Nanobody design against the SseB protein N-terminal domain-containing protein from Enterococcus

Target sequence: MRARDLLTALTTTTQQEYQGIYLSRKETLVPFTTIAQDASGNLILFFEPNRPPLSIKELYTSLMLHKNLPLLYWDGEERQKVYGFREEDQQIIL

Starting nanobody (numbered sequentially, not by an antibody scheme): EVQLVESGGGLVQAGGSLRLSCAASGFLANAIISTWYRQAPGKEREWVAAILRNGVELYADSVKGRFTISRDNSKNTVYLQMNSLKPEDTAVYYCNVDELVSWDASRDYWGQGTQVTVSS

All structures and binding outcomes here were computed, and none was measured.

Step 1. Ile32Arg, Ala50Gly, Asn54Leu and Ser106Val together had an unfavorable predicted effect on binding relative to the reference (the best design so far, here the starting nanobody). Ile32 had rested against target Thr8, Ala50 had grazed target Met64, Asn54 had met target Thr11, and Ser106 had hydrogen-bonded to target Arg4. The variant could not be placed reliably on the target, so its new contacts were unknown.

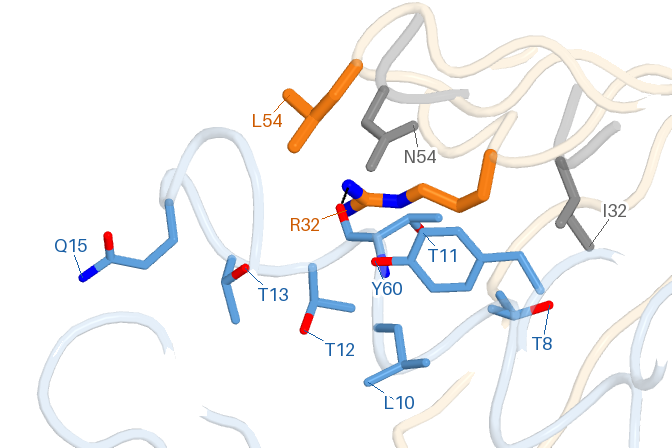
Asn54Leu and Ile32Arg near target Thr8, Thr11, Thr12 and Tyr60, with old side chains in gray, new ones in orange and target residues in blue. Only one of the repeated predictions is pictured each time, with dashes for its possible hydrogen bonds; a bond that most other predictions lack is treated as absent in the text.

Step 2. Engineered into the reference, Leu58Val, Asp98Ala, Leu100Val and Ser106Glu were predicted to loosen binding greatly. No reliable pose emerged. Alanine could not keep Asp98's salt bridges to target Arg4 and Lys67, and the valines shortened side chains that had reached target Lys57 and Tyr60 (Leu58) and Thr8 (Leu100). Any of these changes may have contributed.

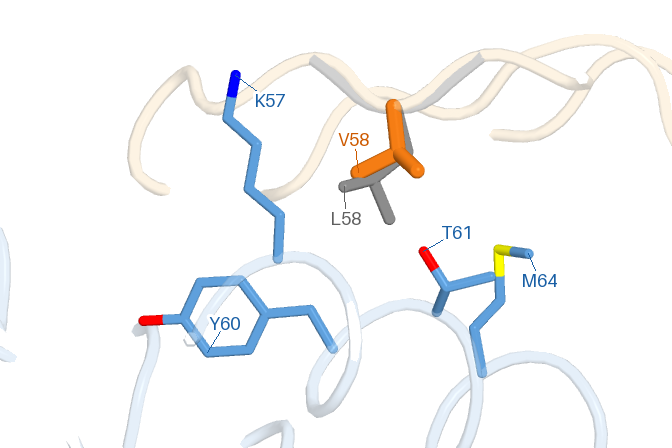
Leu58Val, laid onto the earlier design's pose, with target Lys57, Tyr60, Thr61 and Met64.

Step 3. In silico, the Ile33Val variant's affinity improved, and it became the reference. This CDR1 position stayed against target Met64 despite losing a carbon. Elsewhere, binder Leu52 reached target Leu7, binder Glu57 formed a backbone hydrogen bond to target Lys57, and binder Asp98 settled against target Lys67. The smaller side chain may have let the surrounding surfaces fit more closely.

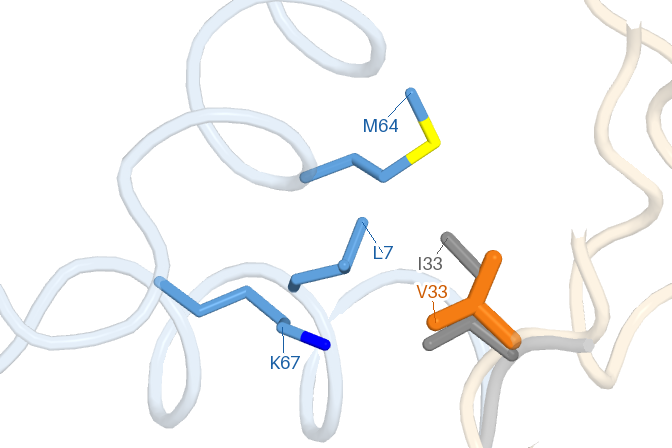
Ile33Val with target Leu7, Met64 and Lys67.

Step 4. As a variant of the reference, Asp104Arg was predicted to be about equally effective at binding. The CDR3 aspartate had only brushed target Arg4, and the arginine only brushed target Asp5. Neither formed a salt bridge, which probably explained why reversing the charge mattered so little.

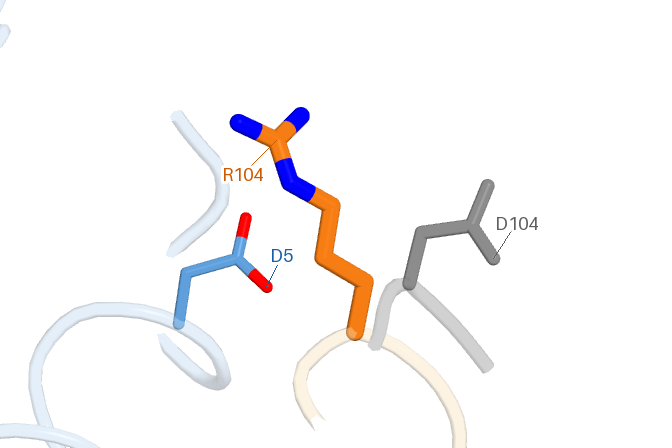
Asp104Arg with target Asp5.

Step 5. With Ala50Thr, the binder appeared in the model to bind less tightly. Both residues touched target Met64 from CDR2, but the variant lost binder Glu57's backbone hydrogen bond to target Lys57. A branched side chain with a hydroxyl may have been too bulky or too polar beside the methionine.

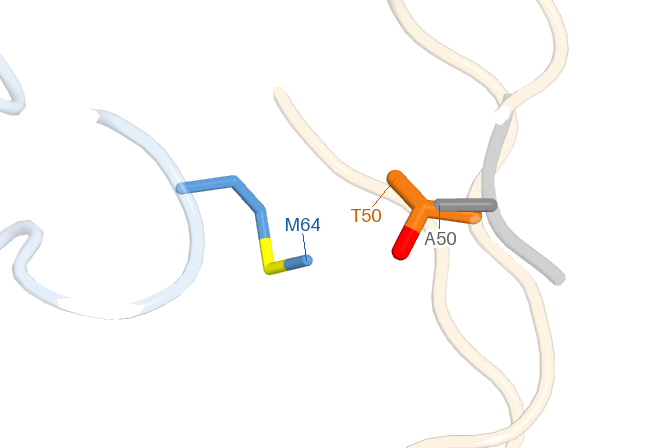
Ala50Thr with target Met64.

Step 6. The computed effect of Ile32Pro on binding was unfavorable. Isoleucine had made slight contact with target Thr8, and proline made similarly slight contact with target Thr8 and Thr11. Binder Glu57's backbone hydrogen bond disappeared here too. Proline restricts the backbone and may have distorted CDR1, though the contacts did not establish this.

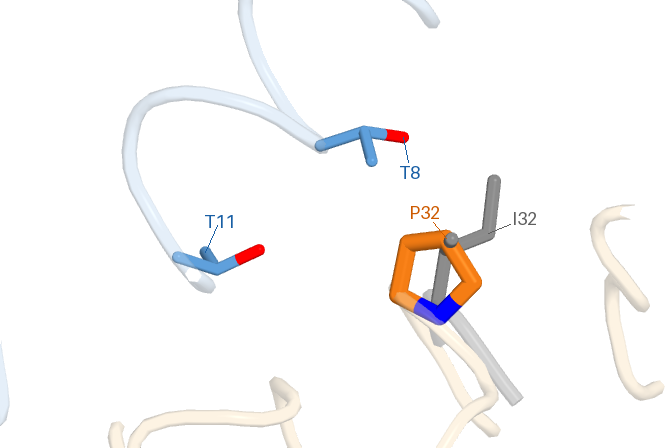
Ile32Pro with target Thr8 and Thr11.

Step 7. Introduced into the reference, Asp104Gly was predicted to preserve binding. A glancing contact with target Arg4 gave way to a backbone hydrogen bond to target Arg2, while binder Glu57 lost its bond to target Lys57. The changes may have offset each other, or the Glu57 bond may have counted for little. The mutation was not kept at this step.

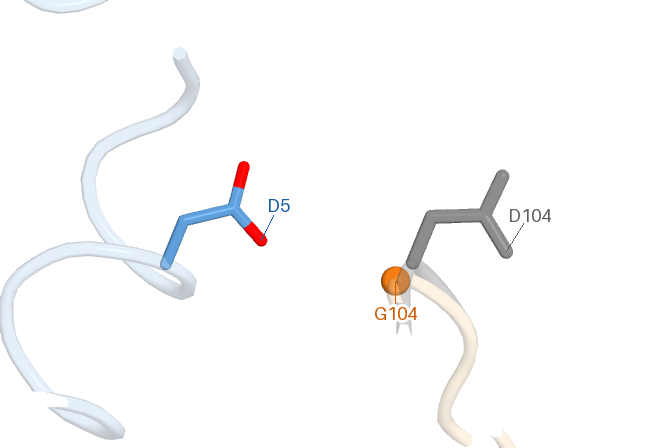
Asp104Gly with target Asp5.

Step 8. In silico, the Trp103His variant's affinity was on par with the reference. Tryptophan had just skimmed target Asp5, and histidine made no lasting contact, although binder Ser106 drew against target Arg4. The large ring at this CDR3 position seemed to have contributed little.

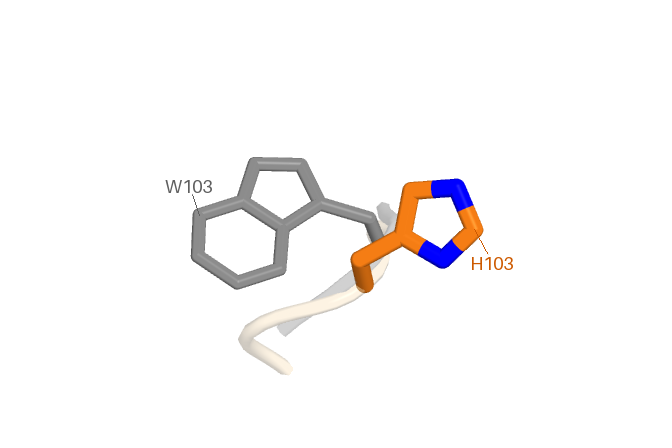
Trp103His, with no target residue close enough to be drawn.

Step 9. As a variant of the reference, Ala50Leu was a much weaker binder in the prediction. Alanine had fitted against target Met64, whereas the leucine variant had no dependable pose. Since both polar threonine and nonpolar leucine had fared worse, lack of room was the simplest explanation.

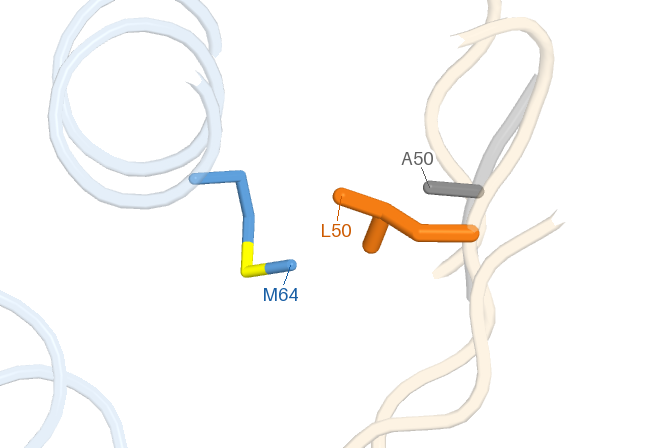
Ala50Leu with target Met64.

Step 10. With Val33Met, Thr35Leu, Leu52Tyr and Ala105Glu, the binder was expected to bind far less tightly. Its placement was uncertain. Val33 and, marginally, Thr35 had faced target Met64, Leu52 had covered target Leu7, Thr11 and Tyr60, and Ala105 had grazed target Arg4. Every replacement was larger, so crowding was plausible, but no mutation could be singled out.

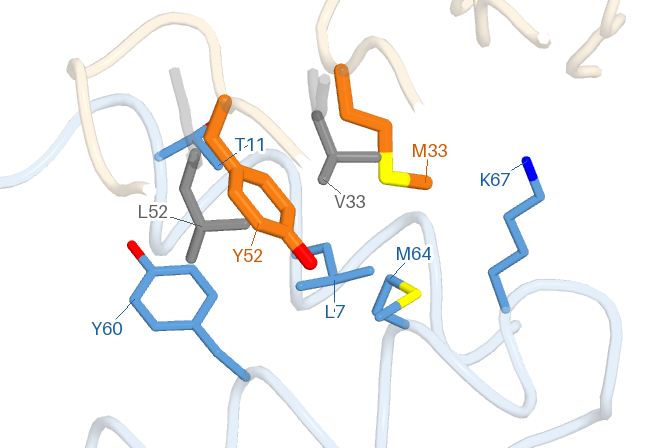
Leu52Tyr and Val33Met with target Leu7, Thr11, Tyr60, Met64 and Lys67.

Step 11. The combination of Ile32Arg, Leu58Val, Leu100Phe and Ser106Glu had a strongly unfavorable predicted effect on binding. The model could not settle on a pose. Ile32 and Leu100 had lightly touched target Thr8, Ser106 had been near target Arg4, and Leu58 had spanned target Lys57, Tyr60 and Thr61. Added bulk near that Thr8 or the shorter reach of Val58 may have hurt.

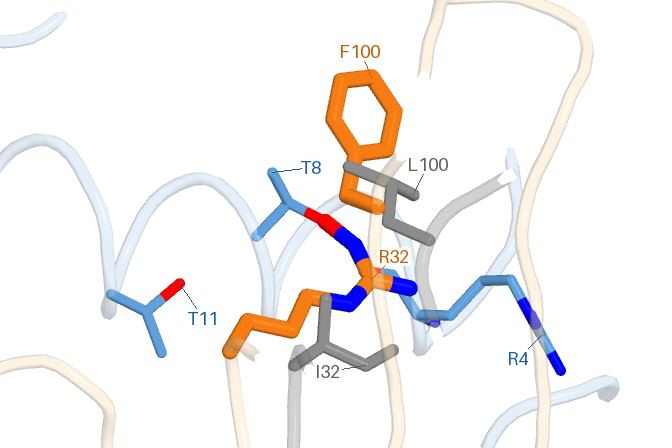
Ile32Arg and Leu100Phe with target Arg4, Thr8 and Thr11.

Step 12. Engineered into the reference, Ser106Tyr tightened predicted binding and was carried forward. Serine had made only marginal contact with target Arg4. Tyrosine lay against that arginine and hydrogen-bonded to target Asp5 and Thr8, while binder Asp98 regained its salt bridge to target Arg4. A broad ring tipped with a hydroxyl seemed well suited to this helix, offering both a surface for the arginine and a partner for nearby polar groups.

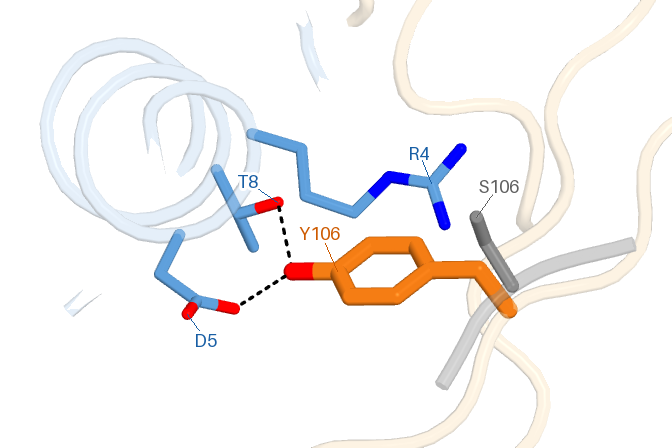
Ser106Tyr with target Arg4, Asp5 and Thr8.

Step 13. In silico, the Glu57Thr variant's affinity roughly matched that of the reference, which stayed unchanged. In that design, binder Glu57 only skimmed target Lys57, whereas threonine formed a backbone hydrogen bond to it. The acidic side chain therefore seemed dispensable, and the added bond brought no clear benefit.

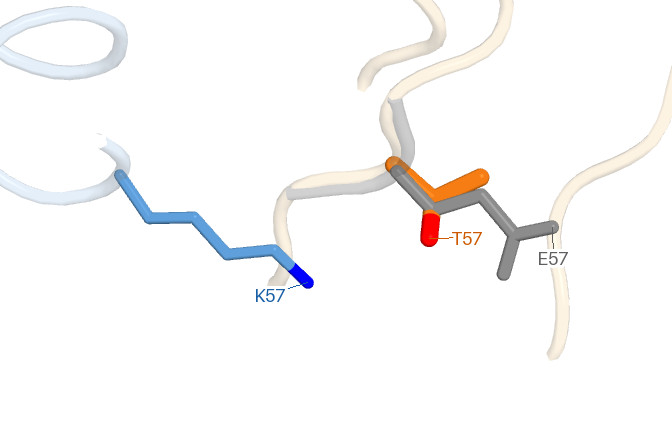
Binder mutation Glu57Thr with target Lys57.

Step 14. The variant carrying Leu58Ser, Leu100Val, Tyr106Arg and Asp108Glu was computed to be a far weaker binder than the reference. Ser58 hydrogen-bonded to target Thr61 and touched target Met64, but gave up leucine's contacts with target Lys57 and Tyr60. Arg106 formed a salt bridge to target Asp5, but put a positive charge beside target Arg4. Val100 met target Thr8, and Glu108 kept the salt bridge to target Lys67.

Elsewhere, binder Trp47 and Val56 lost touch with target Thr61 and Lys57, respectively, while binder Leu52 reached target Met64 and binder Arg53 bonded to the target backbone at Thr8 and Thr11. The gains apparently did not offset the lost packing and charge repulsion, although no mutation was isolated.

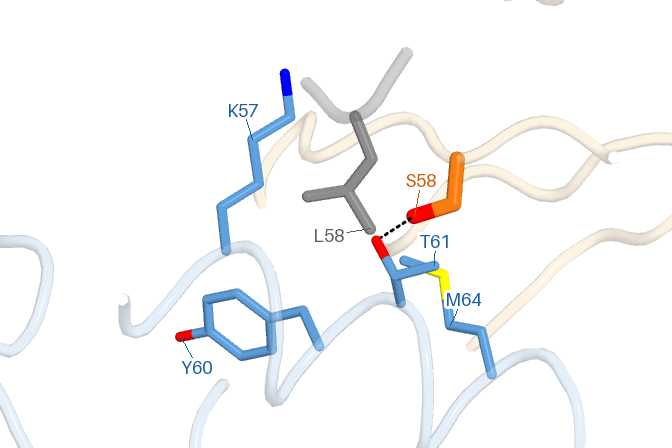
Leu58Ser with target Lys57, Tyr60, Thr61 and Met64.

Step 15. With Thr35Leu, Ala50Thr, Leu52Gly and Asn54Thr, the binder appeared in the model to bind much less tightly. No trustworthy pose was obtained. Glycine removed the side chain that had covered target Leu7, Thr11 and Tyr60, and Asn54 had also met target Thr11. The other mutations added bulk near target Met64, and Ala50Thr had already been unfavorable alone. Their separate shares in the decline were unknown.

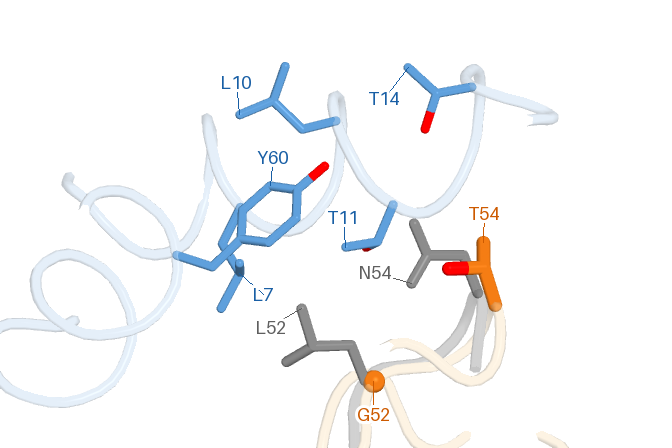
Asn54Thr and Leu52Gly, laid onto the earlier design's pose, with target Leu7, Leu10, Thr11, Thr14 and Tyr60.

Step 16. Ile32Val, Trp103Pro, Asp104Gly and Ala105Val together had a favorable predicted effect on binding, and this variant became the reference. Val32 kept isoleucine's contact with target Thr8 and added target Leu7. Gly104 made a backbone hydrogen bond to target Arg2, while binder positions 103 and 105 stayed without lasting contacts. Binder Leu52 let go of target Leu7, and binder Asp98 no longer rested against target Lys67. A better CDR1 fit or a reshaped CDR3 could have helped, but only Asp104Gly had been tried alone, with a neutral result in an earlier reference.

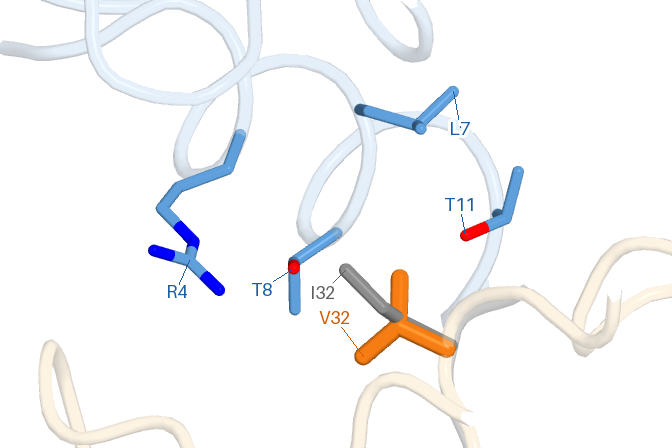
Ile32Val with target Arg4, Leu7, Thr8 and Thr11.

Step 17. Introduced into the reference, Tyr106Val was predicted to loosen binding sharply. Valine still touched target Arg4 and kept a backbone hydrogen bond to it, but lost tyrosine's bonds to target Asp5 and Thr8. Binder Gly104's bond to target Arg2 and binder Asp108's salt bridge to target Lys67 also vanished, though binder Asp98 returned to that lysine. Tyrosine's reach and hydroxyl probably helped hold CDR3 in place.

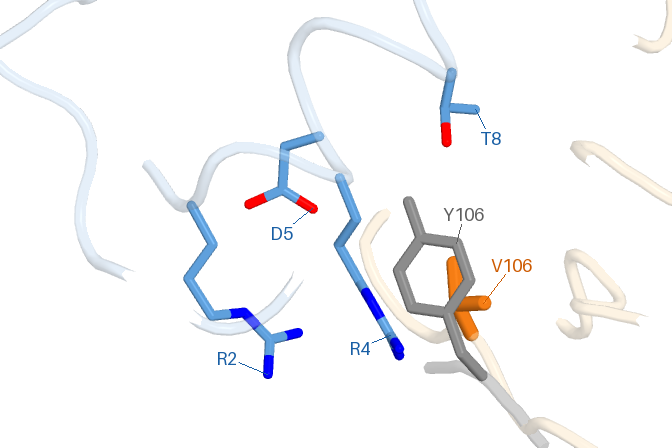
Tyr106Val with target Arg2, Arg4, Asp5 and Thr8.

The best design came from step 16 and carried Ile32Val, Ile33Val, Trp103Pro, Asp104Gly, Ala105Val and Ser106Tyr. It was predicted to bind far better than the starting nanobody, with a confidently modelled interface.

Final sequence: EVQLVESGGGLVQAGGSLRLSCAASGFLANAVVSTWYRQAPGKEREWVAAILRNGVELYADSVKGRFTISRDNSKNTVYLQMNSLKPEDTAVYYCNVDELVSPGVYRDYWGQGTQVTVSS

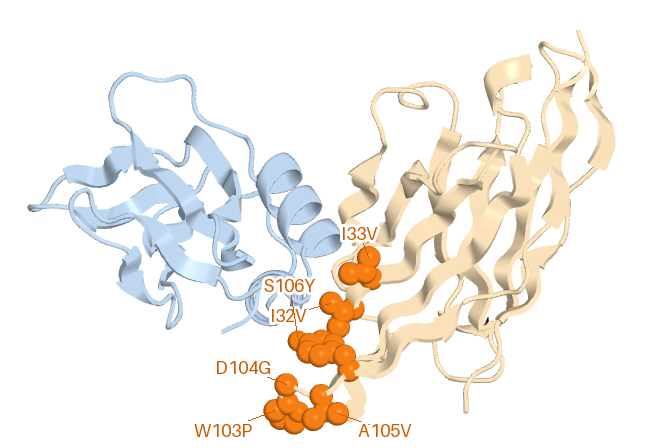
The final complex, with the target in pale blue, the binder in pale orange and the side chains that differ from the start as orange spheres.

Overall, the predictions favored a close, largely nonpolar fit over the target's helices. At target Met64, this meant small residues, valine at binder position 33 and alanine at 50, beside framework Trp47, which also met target Thr61 and Leu65. Binder Leu52, Asn54, Val56 and Leu58 covered target Thr11, Lys57 and Tyr60 between them, while binder Val32 and Leu100 served the patch at target Leu7 and Thr8.

In CDR3, the predictions favored tyrosine at 106, against target Arg4 and hydrogen-bonded to target Asp5 and Thr8. The best design also retained acidic residues at 98 and 108, paired with target Arg4 and Lys67, although neither was tested alone. Binder positions 57, 103 and 104 tolerated the substitutions tried. The clearest things to avoid were larger side chains at binder position 50, proline at 32 and a short side chain at 106. Shrinking Leu52 or Leu58, or placing arginine beside target Arg4, also looked unfavorable, but only on the evidence of combined mutations.